A surface of greasy helices edged with charges poses a chemical problem: a binder must cover the hydrocarbon while finding partners for the polar groups it buries. The target here is the nitrate/nitrite transporter NrtS from Ruegeria arenilitoris, at a site that mixes isoleucine, valine and phenylalanine with serines, arginines and a glutamate.

Target sequence: MAKFLNLAMQPSVMRRAGRIALIIGSVFFLINYADKLIAGTITRPEIIKAMVSYCVPYCVSTYSSVMAVIESESA

Starting design, a helical minibinder of 72 residues: SPEAMAAFLNDPQIQLQIKLSLYLALGEMAEDKFEAIVKSGGKDKKAIAMYKKLMAEQEETAKEIPEVLKQL

This is the structural model for those sequences.
Amino acid sequence: MAKFLNLAMQPSVMRRAGRIALIIGSVFFLINYADKLIAGTITRPEIIKAMVSYCVPYCVSTYSSVMAVIESESA
Amino acid sequence: SPEAMAAFLNDPQIQLQIKLSLYLALGEMAEDKFEAIVKSGGKDKKAIAMYKKLMAEQEETAKEIPEVLKQL
């Protein structure tokens, strides 16, 4: 756990995760909710789901980045 | 709960987000290793091995994306 968190907090890992979260999260937000946002009918549950759409890409990028570092160190 | 987590992870849209995010992360990591290979003049054998592994994983992920799209 502590090694994972140390690697996950490296600036390069966080920067990649943030970039990917912005790209993927924003694409899916627009696909799913752009019409509702423009019409002003977006609901509170939909905002929560949109936030989850940014969290998933961030976590996937962080996890894959940390695992790649661990594997590189084991080699 | 395990049932709620399983339902969340089996949602095709969530699966697509996972696969696309993984594809991009693997590609960027491979790019970093490619730069290390170039800077070493092809002498960094660990970077070469890691580059090949990352590209293979990216290709496998890329093959999975169309299958997930069919479920949408």

Every structure, gain, loss and tie described here is computed rather than measured. Each mutant is made from the current lead, initially the starting design, and its mutation is carried forward only if it ranks higher.

## Mutant 1: D32Q

Asp32, on the binder's second helix, forms a salt bridge with target Arg16. What is your verdict on D32Q: a help, a hindrance, or neither?

Prediction: Neither, really. Glutamine hydrogen-bonds to the same arginine, which may make up for the lost charge pair.

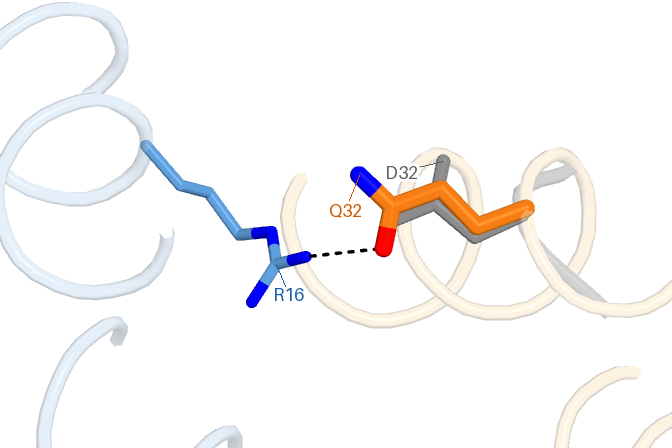
D32Q beside target Arg16, with the old side chain in gray, the new one in orange and the target's residue in blue. Here and below, any dashes link polar atoms that lie close in one sampled model; a bond that most other predictions lack is treated as absent in the text.

## Mutant 2: L22E

Leu22, also on the binder's second helix, only grazes target Val60 and Ser64. How should L22E rank against the current lead?

Prediction: Far below it. Glutamate lies against Val60, and sheltering a charge beside hydrocarbon is probably costly.

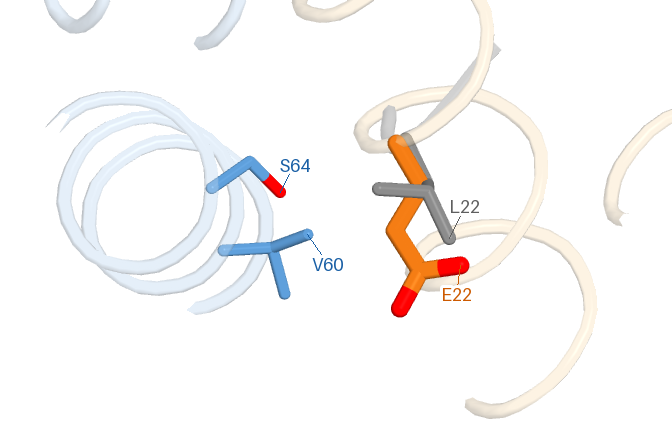
L22E with target Val60 and Ser64.

## Mutant 3: M29I

Further along that helix, Met29 rests against target Ser64, Ser65 and Ala68. Does M29I hurt binding?

Prediction: No, computed binding is essentially unchanged. Isoleucine keeps those partners and adds target Arg16, while binder Leu22 and Met50 also gain contact. Either hydrophobic side chain seems adequate.

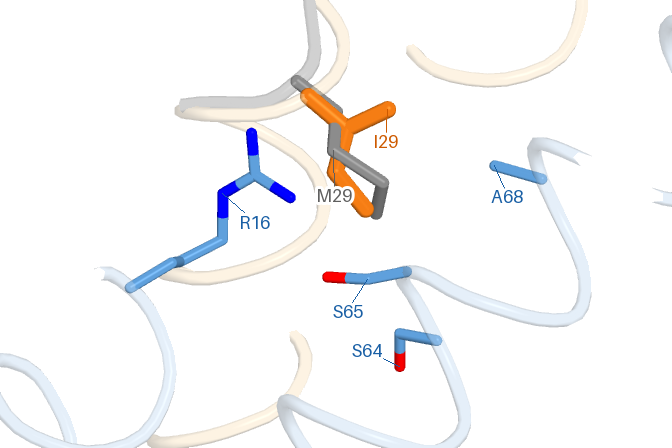
M29I with target Arg16, Ser64, Ser65 and Ala68.

## Mutant 4: Q17Y

Gln17, early in the binder's second helix, touches target Ile24 and Phe28 and hydrogen-bonds to Ser53. Which direction does binding move with Q17Y?

Prediction: Sharply downward. The modelling cannot place this mutant reliably, so its contacts are unknown. A rigid ring may not fit where the slender amide does.

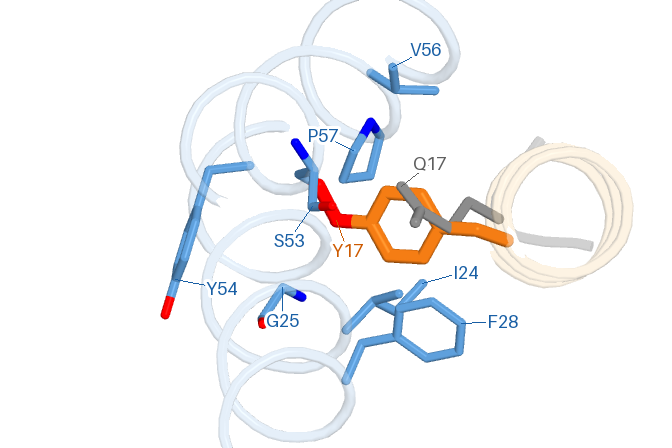
Q17Y amid target residues including Ile24, Phe28 and Ser53.

## Mutant 5: I18W

Next door, binder Ile18 leans on target Val60. Assuming I18W were built, would it beat the current lead?

Prediction: Probably not; it would fall far short. Tryptophan still meets Val60, and binder Met50 picks up target Ser72. These contacts do not explain the loss, though excess bulk is a plausible cause.

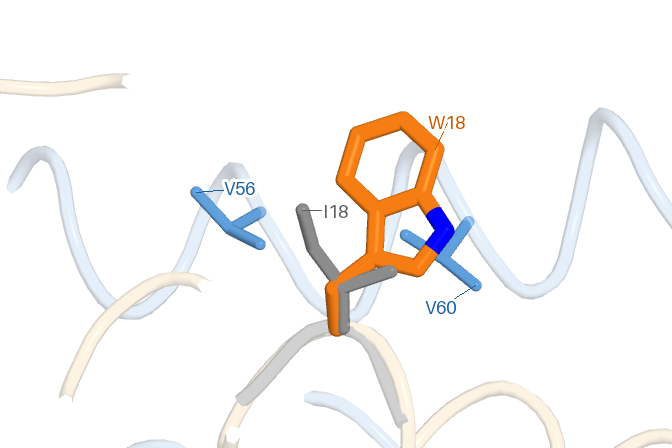
I18W with target Val56 and Val60.

## Mutant 6: L22F

Return to binder Leu22 and its light touch on target Val60 and Ser64. Would you call L22F a help, a hindrance, or neither?

Prediction: A hindrance. The ring engages target Val60, Tyr63 and Ser64, and binder Leu20 reaches target Ile24, but binder Gln17 loses its hydrogen bond to Ser53. Accommodating the ring may shift the helix.

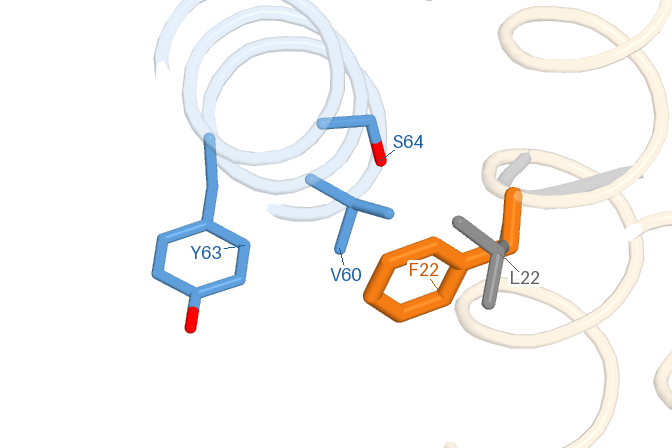
L22F with target Val60, Tyr63 and Ser64.

## Mutant 7: S21V

Ser21, in the binder's second helix, sits against target Pro57 and Val60. Where does S21V rank relative to the current lead?

Prediction: Far below it. Valine adds target Ile20, Ile24 and Ser61, yet binder Gln17 loses its hydrogen bond to Ser53 and binder Ala25 leaves Ser61. The branched side chain probably wedges the helices apart.

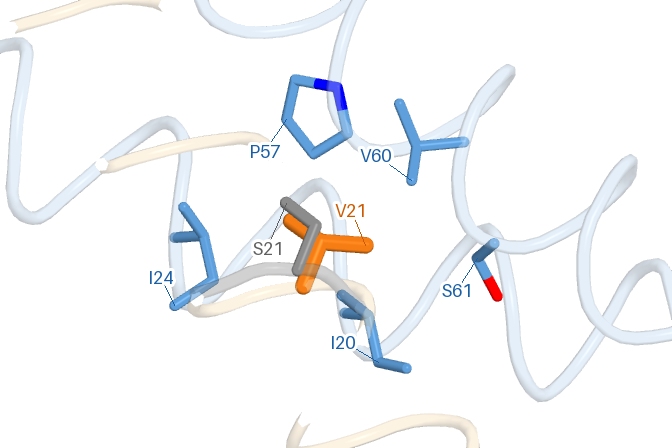
S21V with target Ile20, Ile24, Pro57, Val60 and Ser61.

## Mutant 8: I18F

Consider again binder Ile18, lying against target Val60. Does I18F hurt binding?

Prediction: Yes, modelled binding suffers badly. Phenylalanine keeps Val60, but Phe8 on the binder's first helix loses target Val56. As with tryptophan, an aromatic ring appears to crowd this spot.

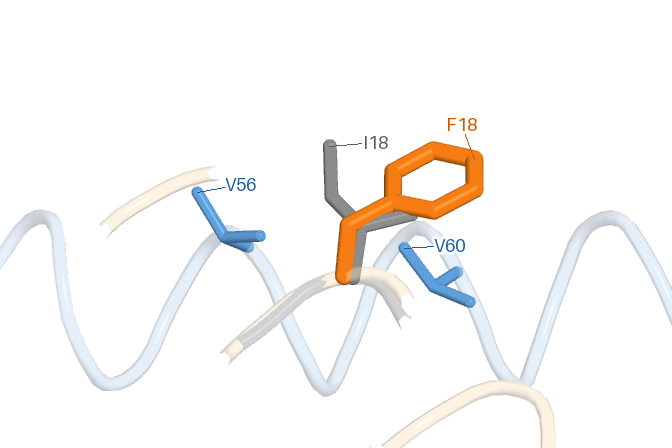
I18F with target Val56 and Val60.

## Mutant 9: L24M

Leu24, midway along the binder's second helix, covers target Ile20 and Ile24. Which way does binding move with L24M?

Prediction: Nowhere; the estimate stays flat. Methionine retains both partners and extends to target Ile23, suggesting that leucine already covers what matters in this greasy patch.

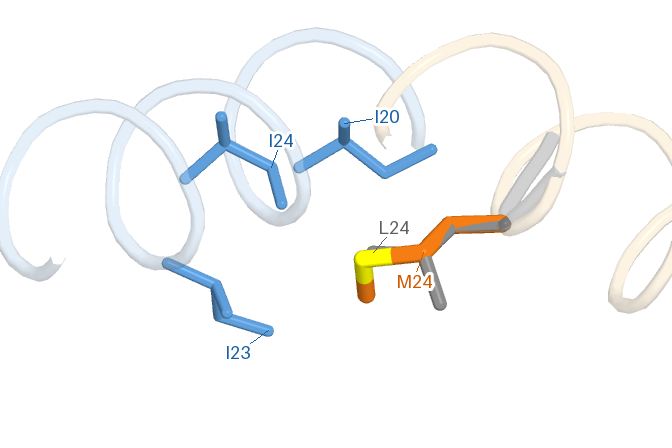
L24M with target Ile20, Ile23 and Ile24.

## Mutant 10: I18V

I18V trims a carbon from binder Ile18, the neighbor of target Val60. If built, would this mutant outdo the current lead?

Prediction: Probably not; they would be even. Valine preserves the Val60 contact, so a compact, branched hydrocarbon seems sufficient.

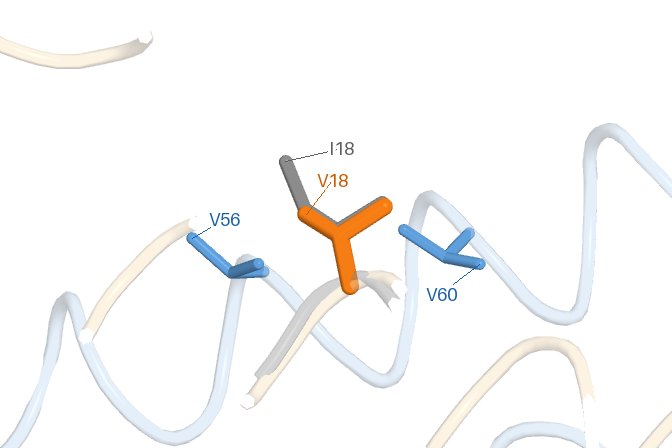
I18V with target Val56 and Val60.

## Mutant 11: K46Q

On the binder's third helix, Lys46 hydrogen-bonds to the backbone of target Ala75. Is K46Q a help, a hindrance, or neither?

Prediction: Neither. Glutamine bonds to the backbone of target Ser72 instead, apparently an even trade.

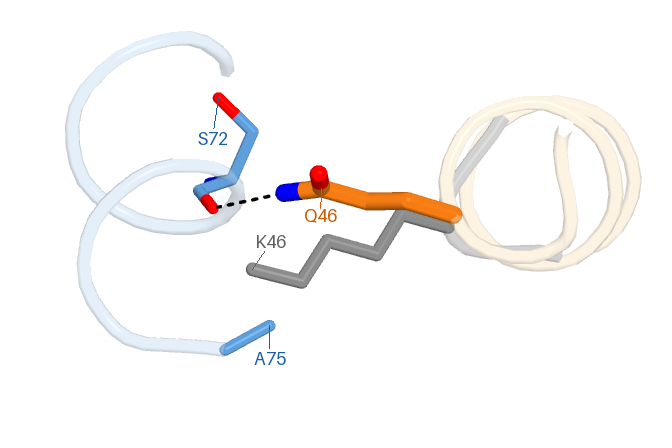
K46Q with target Ser72 and Ala75.

## Mutant 12: L22V

L22V shortens binder Leu22, which skims target Val60 and Ser64. How would you rank it against the current lead?

Prediction: Far below it. Valine skims the same residues, so the contacts offer no explanation. Since glutamate and phenylalanine also lose ground, leucine may be supporting the binder's own fold through its shape and its preference for helices.

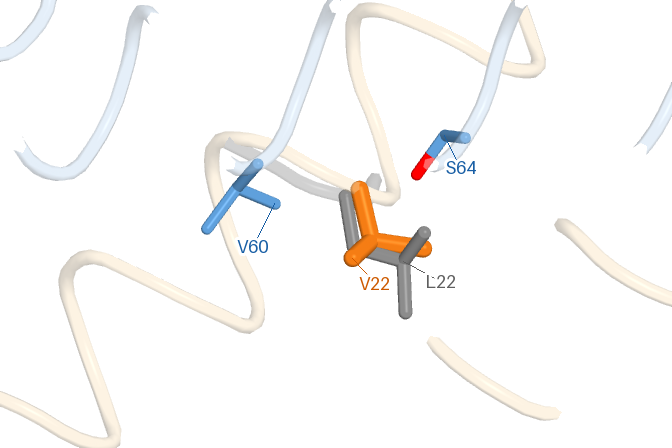
L22V with target Val60 and Ser64.

## Mutant 13: S21L

S21L puts a longer, nonpolar side chain where binder Ser21 meets target Pro57 and Val60. Does it hurt binding?

Prediction: Yes, the expected loss is large. No trustworthy arrangement emerges for this mutant. Taken with valine, it suggests a shortage of room.

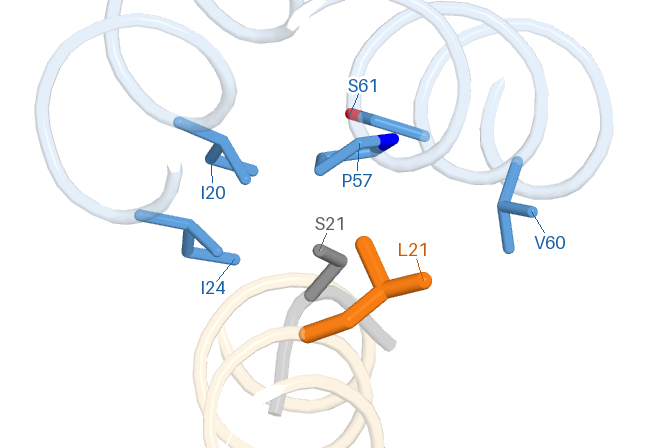
S21L with target Ile20, Ile24, Pro57, Val60 and Ser61.

## Mutant 14: A25G

One helical turn onward, the methyl group of binder Ala25 touches target Ser61. In which direction does A25G send binding?

Prediction: Steeply downward. Glycine loses Ser61 and only brushes target Arg16 and Ile20, although binder Leu22 settles onto Val60. Removing the methyl probably leaves a gap and loosens the helix.

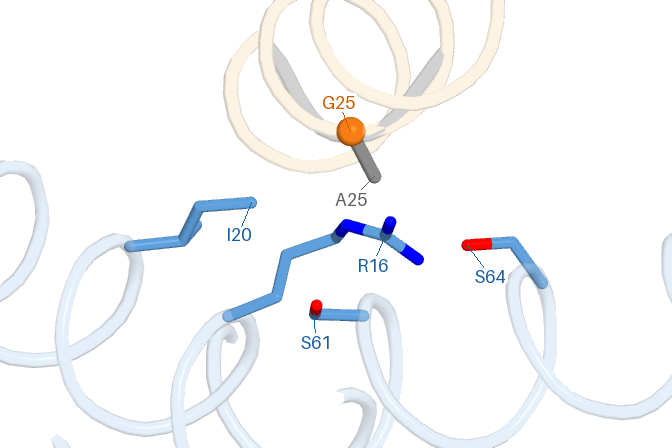
A25G with target Arg16, Ile20, Ser61 and Ser64.

## Mutant 15: A25Q

A25Q replaces that same methyl beside target Ser61 with a long polar side chain. Would this mutant, once built, beat the current lead?

Prediction: Probably not; expect a tie. Glutamine touches target Arg16, Ile20, Ser61 and Ser64 and hydrogen-bonds to Ser61 and Ser65, while binder Leu24 gains target Ile23. However, binder Gln17 loses target Ile24, and binder Met29 loses Ser64 and Ser65. The gains and losses seem to cancel.

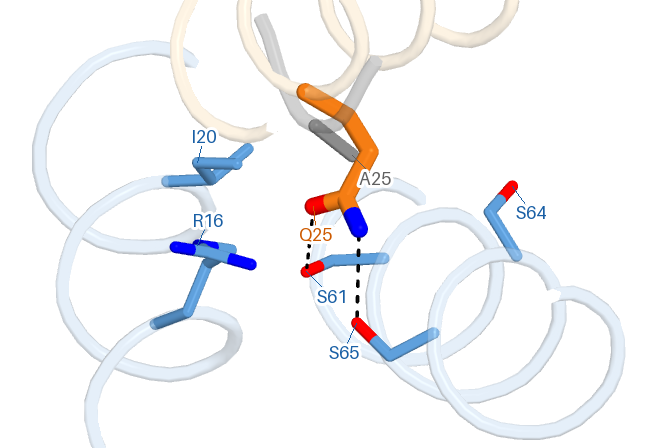
A25Q with target Arg16, Ile20, Ser61, Ser64 and Ser65.

## Mutant 16: S21F

S21F places an aromatic ring where binder Ser21 faces target Pro57 and Val60. Your verdict: a help, a hindrance, or neither?

Prediction: A severe hindrance. Its placement on the target is too uncertain to read contacts from, but crowding would fit the valine and leucine results too.

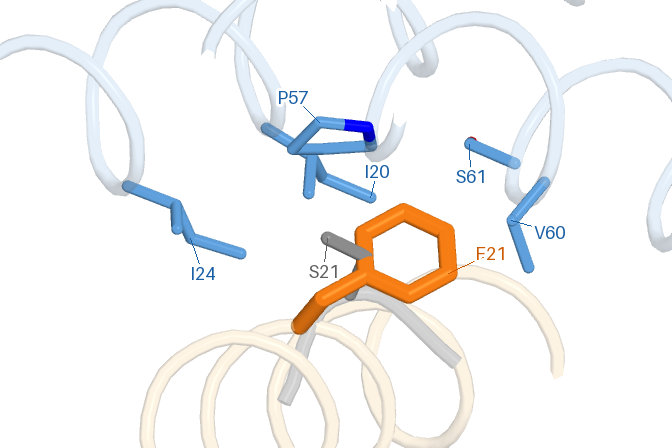
S21F with target Ile20, Ile24, Pro57, Val60 and Ser61.

## Mutant 17: L54H

Leu54, on the binder's third helix, makes no lasting contact with the target. How should L54H rank against the current lead?

Prediction: Above it, so this mutant becomes the current lead. Histidine only grazes target Ala68. Binder Lys46 gains a hydrogen bond to the backbone of target Ser72, while binder Met29 loses Ser65 and Ala68, and binder Met50 also leaves Ala68. The contacts do not clearly explain the gain; perhaps the third helix settles differently.

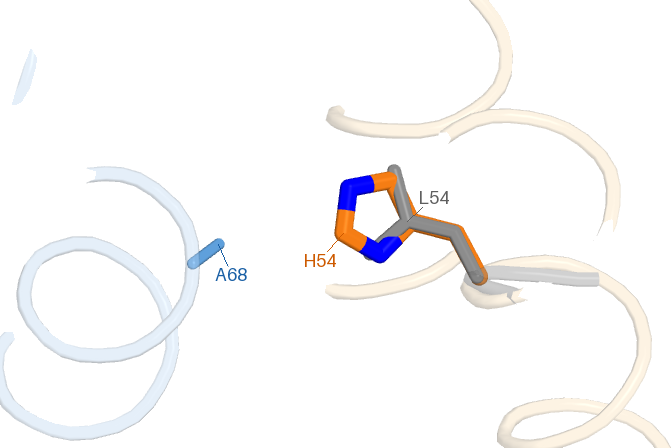
L54H with target Ala68.

## Mutant 18: A25I

With His54 now in place, binder Ala25 still touches target Ser61. Does A25I hurt binding?

Prediction: Yes, computed binding weakens. Isoleucine trades Ser61 for target Arg16, Ile20 and Ser64, and binder Gln17, Met29 and Lys46 gain contact elsewhere. Alanine and glutamine both reach Ser61, whereas glycine and isoleucine do not, so a good fit against that serine may be what counts.

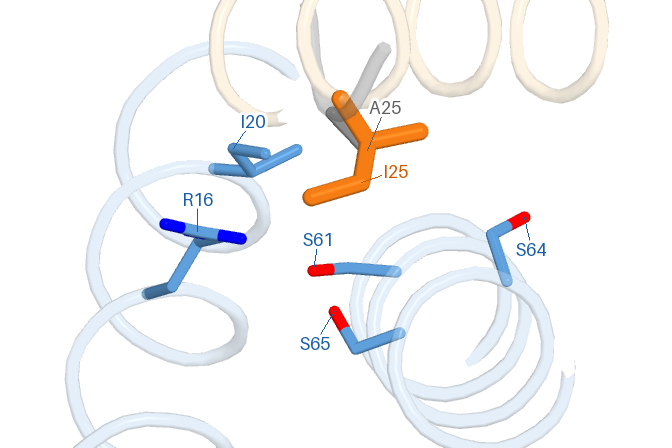
A25I with target Arg16, Ile20, Ser61, Ser64 and Ser65.

## Mutant 19: S21G

S21G removes the side chain with which binder Ser21 meets target Pro57 and Val60. Which direction does binding move?

Prediction: Upward, and the mutation joins L54H in the current lead. Glycine makes only faint contact with target Ile20, Ile24, Pro57 and Val60. Binder Gln17 now lies against target Ser53 and Val56, binder Leu20 takes over its contact with target Ile24, and binder Phe8 loses Val56. Since every larger replacement here ranks far lower, glycine probably lets the helices nestle closer.

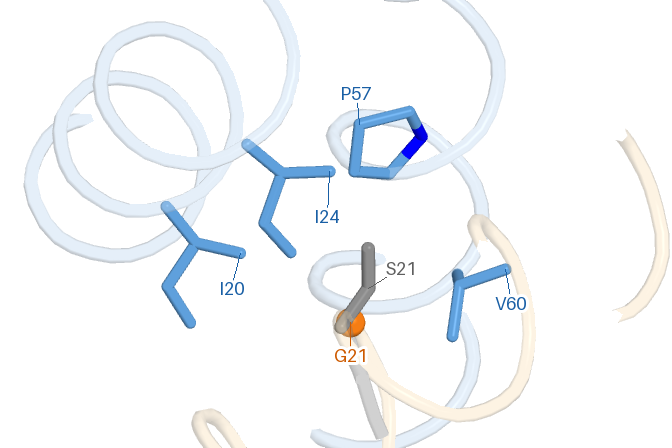
S21G with target Ile20, Ile24, Pro57 and Val60.

## What the target asks of a binder

The best design overall carries L54H and S21G. It ranks far above the start, and its interface is predicted with confidence.

Final sequence: SPEAMAAFLNDPQIQLQIKLGLYLALGEMAEDKFEAIVKSGGKDKKAIAMYKKHMAEQEETAKEIPEVLKQL

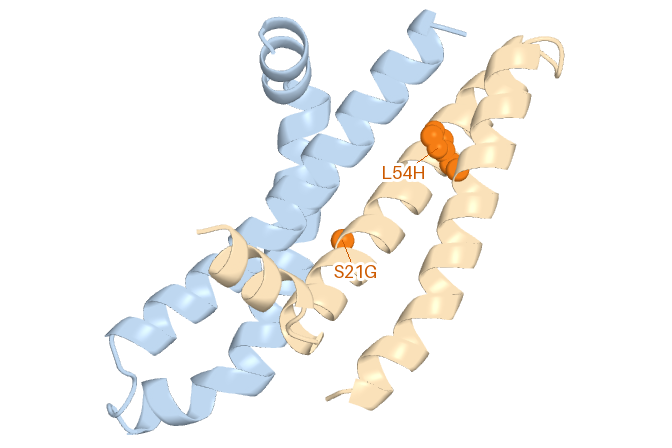
The final complex, with the target in pale blue, the binder in pale orange and the mutations S21G and L54H marked by orange spheres.

The predictions favor an interface carried by the binder's second helix. Its Leu16, Ile18, Leu20 and Leu24 cover the hydrophobic surface formed by target Ile20, Ile24, Phe28 and Val60, helped by first-helix Phe8 on target Val52. Binder Gln13 hydrogen-bonds to target Asn32, and slender binder Gln17 fits among target Phe28, Ser53 and Val56. At the charged edge, binder Glu28 pairs with target Arg16 and Arg19, binder Asp32 with Arg16, and binder Lys53 with target Glu71. Several of these positions are never mutated, so their roles rest on modelled contacts alone.

Among the binder positions tested, the predictions favor glycine at 21, leucine at 22, isoleucine or valine at 18, alanine or glutamine at 25, and histidine over leucine at 54. Positions 24 and 29 each accept another hydrophobic side chain, and 32 and 46 accept a neutral hydrogen-bonding one. The predictions argue against aromatic rings at 17, 18, 21 or 22, anything larger than serine at 21, glutamate or valine at 22, and glycine or isoleucine at 25. Above all, they favor side chains sized to the available space, since extra contacts alone do not reliably improve predicted binding.